A minibinder for LolB, replacement by replacement

The target was LolB from Oleiphilus messinensis, an outer-membrane lipoprotein, represented here by a sequence that may be one domain of it.

Target sequence: MQHRMLSTLTHWSINGKIGIRQPGQSESAAINNWSQRGDHYNIDLSSLLLGMGAIHIEGNLDYILLSDSDEQNIYSDDPESLLEQHAGWTLPLAYIADWVKGIPSPGSPYRLEFTAEGRLAHVEQSGWTVTYRNFLEVGDYPLPAKITITDGERRIIIVINQWQLL

Starting binder, 71 residues in three helices: RERERERQRQNLEDAADMYAELAYTEEQREELRRLYREFLEEVARKGRPGEFTKEEADALFERIKEYLRSQ

The site was a face of the target's strands, including K17 to R21, S26 to S28, K146, R155 and I157, bordered by a loop carrying L48, L49 and L50. All structures and binding effects were computed rather than measured, and they may be mistaken. Each variant was made from, and compared with, the best design so far, called the reference. Replacements are always in the binder.

1. L22F/F61L/R69K changed L22 in helix 1, which lay against target G19, I20, R21, R155 and I157, and two helix 3 residues: F61, on target L49, and R69, on target G24. The combination was predicted to weaken binding greatly. No reliable complex emerged. Phenylalanine may have crowded the space around position 22, but the replacements could not be judged separately.

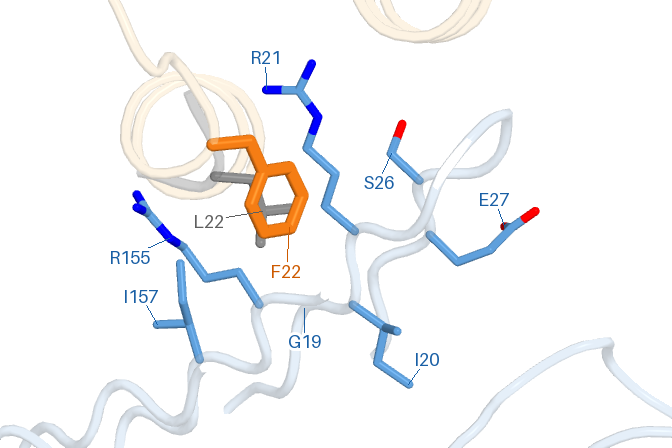
L22F (old side chain gray, new orange) with target G19, I20, R21, R155 and I157 (blue). In every panel, a dashed line is a polar contact in that particular model; the text follows the consensus of the predictions, so the two can differ.

2. A57I enlarged a helix 3 alanine that only grazed target L49. It was predicted to be harmless but brought no clear gain. Isoleucine packed against that leucine, while binder N11 lost its hydrogen bond to the backbone of target L48, so the changes may have cancelled. The reference stood.

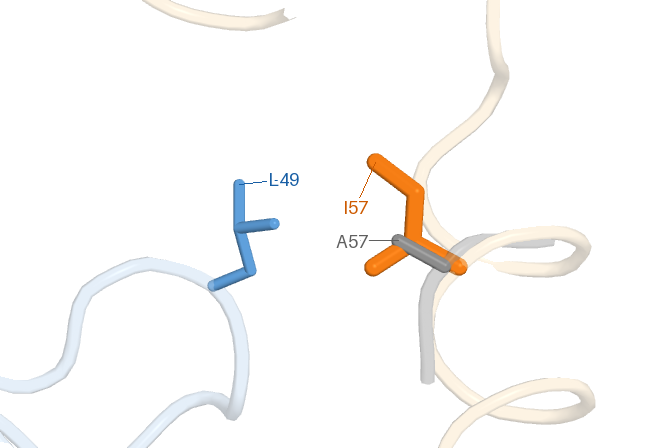
A57I beside target L49.

3. Y24E replaced a loop tyrosine that rested on target R21 and R155 and hydrogen-bonded to the backbone of target E153. The modelled interface was about as good as before, and the variant was not kept. Glutamate hardly reached either arginine, though its negative charge near them perhaps offset the lost ring.

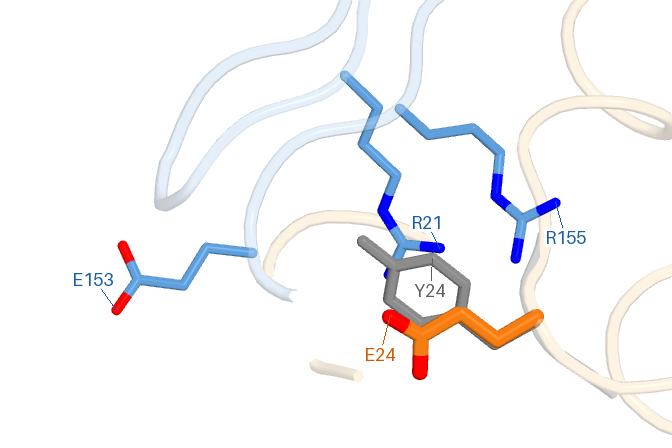
Y24E with target R21, E153 and R155.

4. L22A/R29Y/K65T shortened L22 on the target's strands, removed a helix 2 charge near the similarly charged target R155, and replaced the helix 3 lysine paired with target E27. The modelled interface deteriorated severely, and the binder's placement became uncertain. Lost leucine packing and a lost salt bridge were both plausible causes.

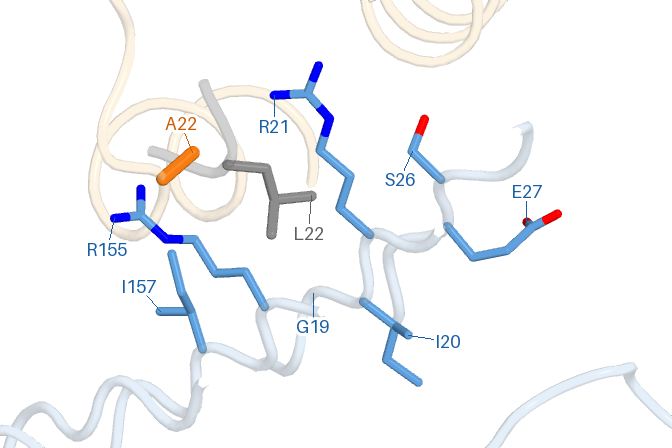
L22A, laid onto the reference's pose, with target G19, I20, R21, R155 and I157.

5. Q8S/Y19R/F61M altered Q8, which touched target L50, and F61, which touched target L49. It also replaced Y19 in helix 1, which covered target S26 to S28 and hydrogen-bonded to the S28 backbone. This set was predicted to be very harmful, yielding no dependable pose. A flexible, charged arginine may have been a poor substitute for a flat ring, although its effect was not isolated.

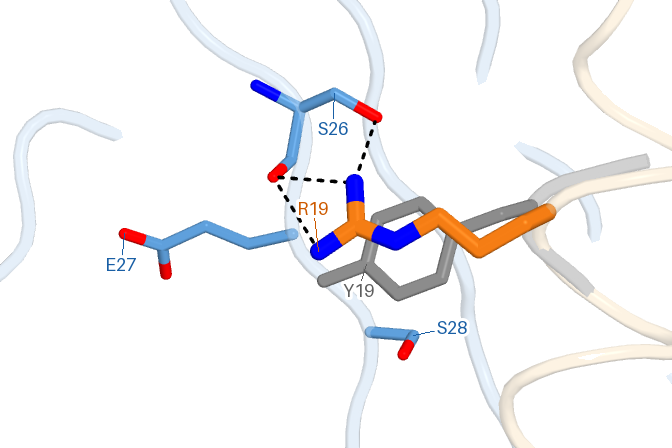
Y19R with target S26, E27 and S28.

6. R69L put a hydrophobic residue near the end of helix 3, where arginine had touched target G24. Binding was predicted to weaken. Leucine kept that contact, while distant binder L12 lost its packing on target L49. The local contacts did not explain the decline.

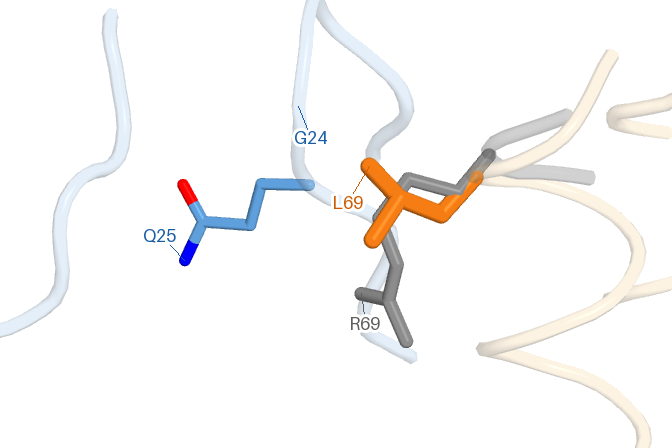
R69L beside target G24 and Q25.

7. E21D/Y36F/F61Y shortened E21 in helix 1, which formed a salt bridge with target K146 and a backbone hydrogen bond to target R155. It also changed Y36 in helix 2, which had no stable target contact, and F61, on target L49. The modelled interface improved, and this variant became the reference. D21 kept both polar interactions and added packing on target I157, whereas F36 stayed clear of the target and Y61 only brushed target S28. Elsewhere, binder A15 and M18 gained packing on target L49 and L48, respectively, though some other contacts lapsed. The shorter acid may have let helix 1 sit more snugly, but credit belonged to the set.

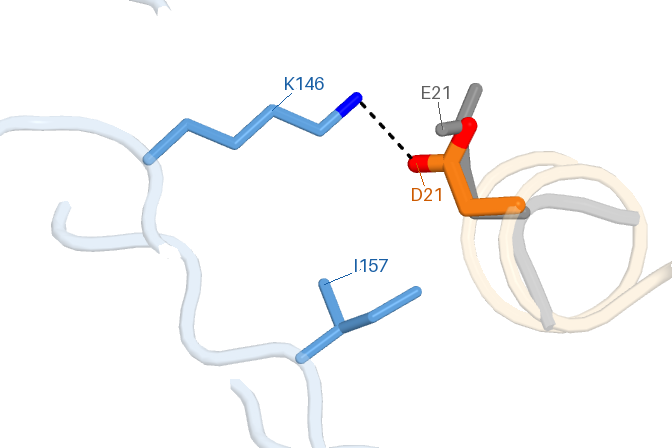
E21D with target K146 and I157.

8. M18W/Y24E/L68D replaced M18 in helix 1, which packed on target K17, I18, G19, L48 and I157, along with Y24 and helix 3's L68, both touching target R21. It was predicted to weaken binding sharply. The binder shifted, and W18 left target I18, G19 and I157 for S28, A29 and A30. E24 and D68 formed salt bridges with target R155 and R21, respectively, but binder D14 lost its bridge to target K17. The bulky tryptophan may have displaced the helix at a cost the new charge pairs could not repay.

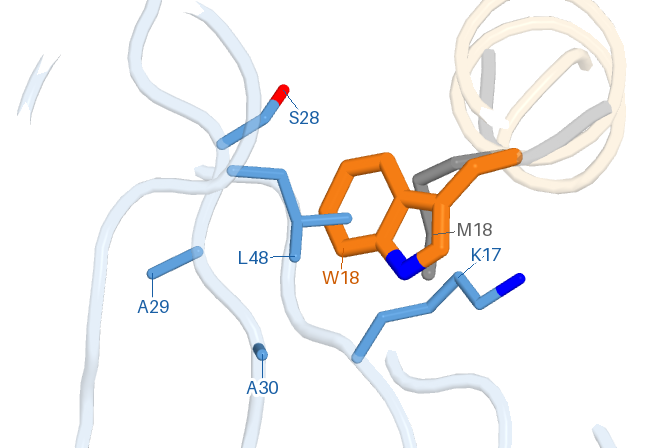
M18W, with the old binder laid onto the new pose, near target K17, S28, A29, A30 and L48.

9. N11R/D21L/Y24R changed N11, then on target L49, the D21 paired with target K146, and Y24, on target R21 and R155. The modelled interface deteriorated greatly. Neither new arginine held a lasting contact. L21 packed on target G19 and I157 without the salt bridge, and binder L22 lost its packing on both target arginines. Removing an acid and adding positive charge probably suited this basic surface poorly.

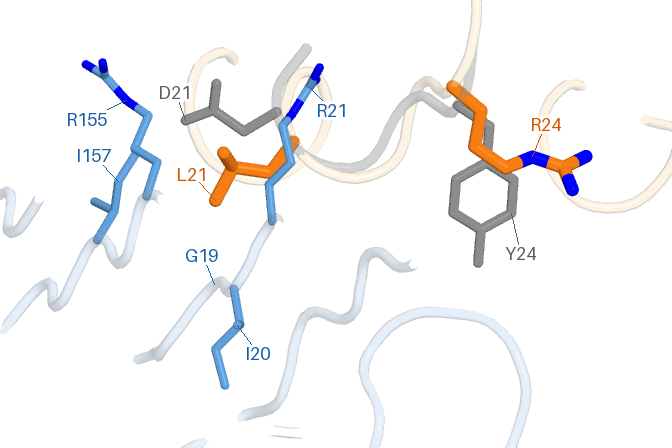
D21L and Y24R, with the old binder laid onto the new pose, near target G19, R21, R155 and I157.

10. M18R alone put a charge where methionine had packed between the target's strands and its L48. The replacement was predicted to be highly harmful, and no trustworthy pose remained. Arginine would probably have been partly buried beside target K17, an unfavorable setting for another positive charge.

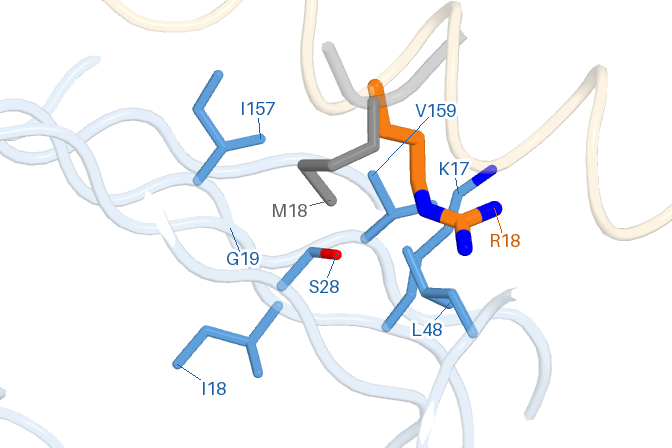
M18R, laid onto the reference's pose, with target K17, I18, G19, L48 and I157.

11. Y19S/A23Q/K54A changed Y19, which packed on and hydrogen-bonded to target S28, the loop residue A23, whose backbone bonded to target R155, and K54 in helix 3, on target L50. A large loss of binding was predicted, with the complex left poorly defined. Serine offered a hydroxyl without the ring's reach or surface, one possible cause among the three changes.

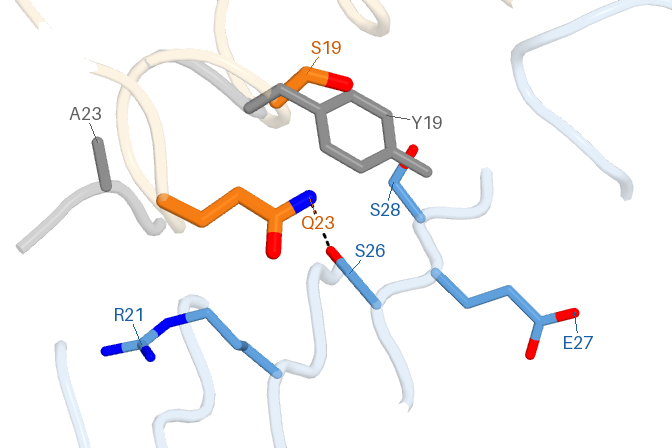
A23Q and Y19S with target R21, S26, E27 and S28.

12. M18Y introduced an aromatic ring where methionine had met target K17, I18, G19, L48 and I157. The modelled interface deteriorated badly, with no convincing placement of the binder. Together with the tryptophan variant, this suggested too little room for a large, rigid side chain.

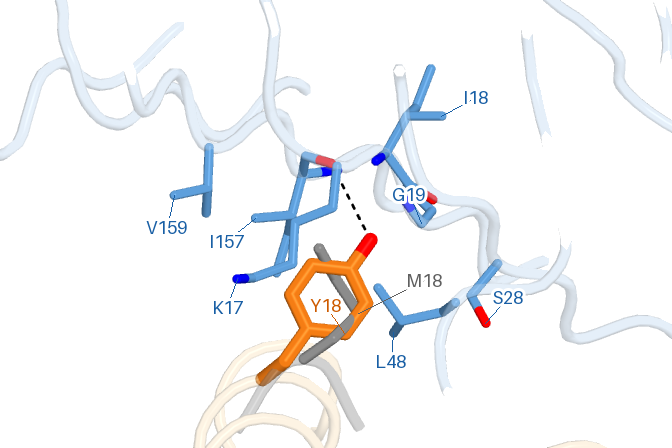
M18Y with target K17, I18, G19, L48 and I157.

13. Y19L exchanged the tyrosine on target S28 for a smaller hydrophobic residue. On its own, it was predicted to weaken binding drastically. No reliable pose was found. Hydrophobicity alone seemed insufficient here: leucine, like arginine and serine, lacked the aromatic face that lay along the strand.

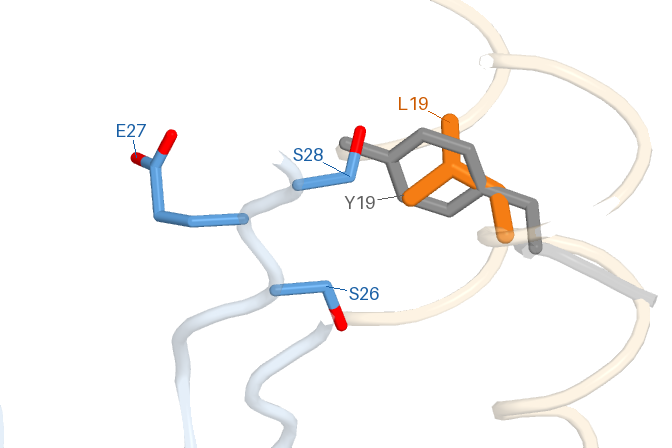
Y19L with target S26, E27 and S28.

14. D14E/A57V/Y61M lengthened the helix 1 acid paired with target K17, enlarged A57, now on target L49 and L50, and replaced the Y61 that skimmed target S28. The set was predicted to be harmless, without being helpful, and was not adopted. E14 kept the salt bridge and added a hydrogen bond to target N161, V57 retained both leucine contacts, and M61 grazed target L49. Preserving the charge pair and the loop packing probably explained the tolerance.

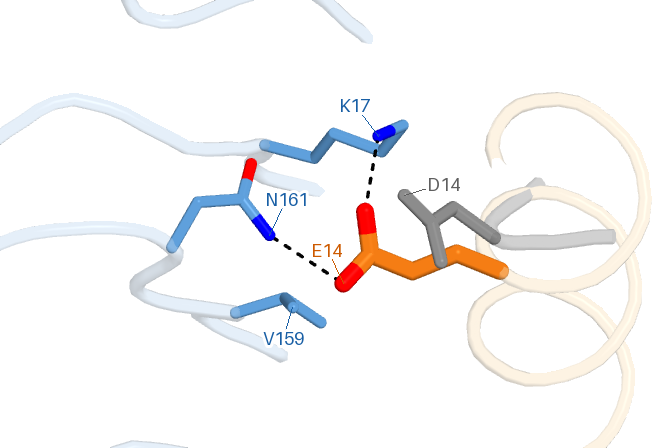
D14E, with the old binder laid onto the new pose, near target K17, V159 and N161.

15. L60V shortened a helix 3 leucine that made only slight contact with target L49. It was predicted to be harmful. Valine's contact was equally slight, and binder R29 came close to target R155, a pairing of like charges. Valine's lower helix propensity might also have mattered, but the contacts gave no clear explanation.

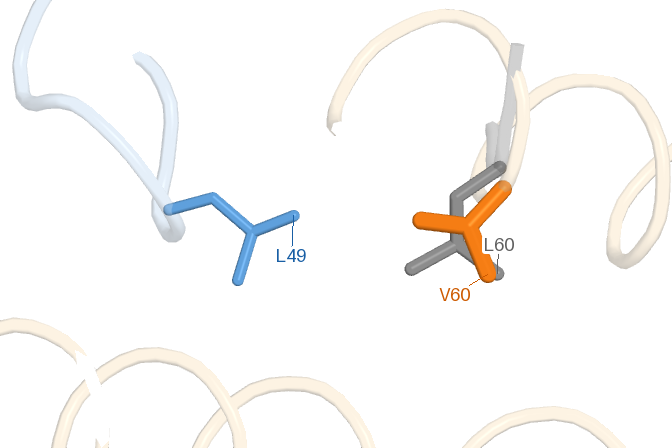
L60V beside target L49.

16. N11E/L22F/F52W changed N11, on target L49, the L22 seated on the target's strands, and F52, a loop residue on target L49 and L50. The modelled interface deteriorated steeply, leaving no credible pose. Phenylalanine at position 22 again accompanied a large loss, consistent with crowding, though again other replacements came with it.

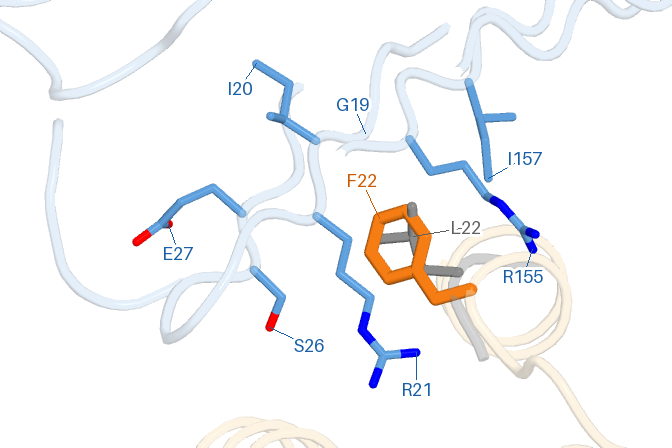
L22F with target G19, I20, R21, R155 and I157.

17. M18I placed a branched side chain where methionine had touched target K17, I18, G19, L48 and I157. It was predicted to strengthen binding and became the reference. Isoleucine kept target K17, I18 and I157, gave up G19 and L48, and reached S28. Binder D14, Y19 and F36 gained packing on target L48, S26 and L49, respectively, while Y19 lost its hydrogen bond to target S28. A compact, nonpolar side chain probably fitted where the aromatic and charged ones had not.

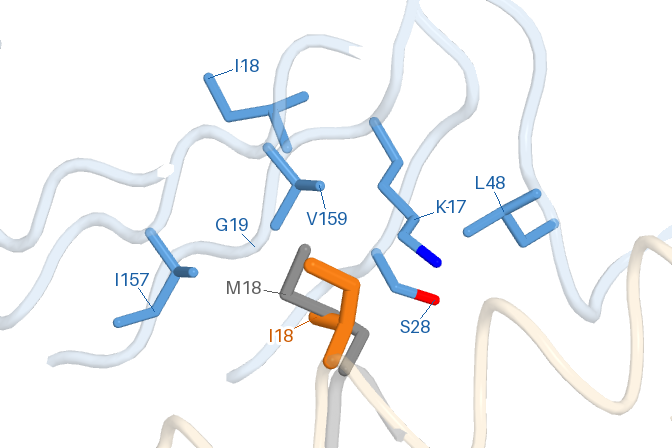
M18I with target K17, I18, G19, S28, L48 and I157.

The best design overall was variant 17, carrying M18I/E21D/Y36F/F61Y. Its modelled interface was much better than the starting one and was predicted with confidence.

Final binder: RERERERQRQNLEDAADIYADLAYTEEQREELRRLFREFLEEVARKGRPGEFTKEEADALYERIKEYLRSQ

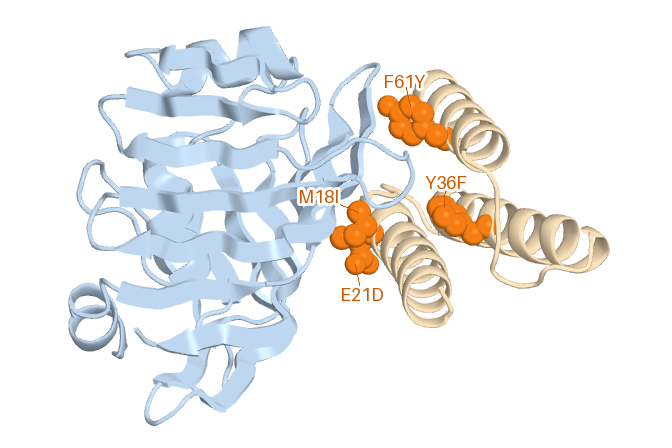
The whole final complex, with the target pale blue, the binder pale orange and side chains that differ from the start as orange spheres.

For this target, the predictions favored an interface carried by binder helix 1. Position 18 had the clearest requirement, a modest hydrophobic side chain against target K17, I18 and I157, with isoleucine preferred to methionine. Position 19 favored tyrosine over target S26 and S28, probably for its ring, since the final design did without its hydrogen bond. Position 22 appeared to need leucine, although every alternative came with other replacements.

Acids at positions 14 and 21 paired with target K17 and K146, and the backbones of binder residues 21 to 23 hydrogen-bonded to target R21 and R155. Binder A15, F36 and Y61 helped cover the target's leucine loop, while positions 24 and 57 tolerated change. The predictions argued against bulky rings or arginine at 18, removing the ring at 19, replacing R69 with leucine or L60 with valine, and, less certainly, resizing L22 or making the binder more positive opposite the target's basic residues.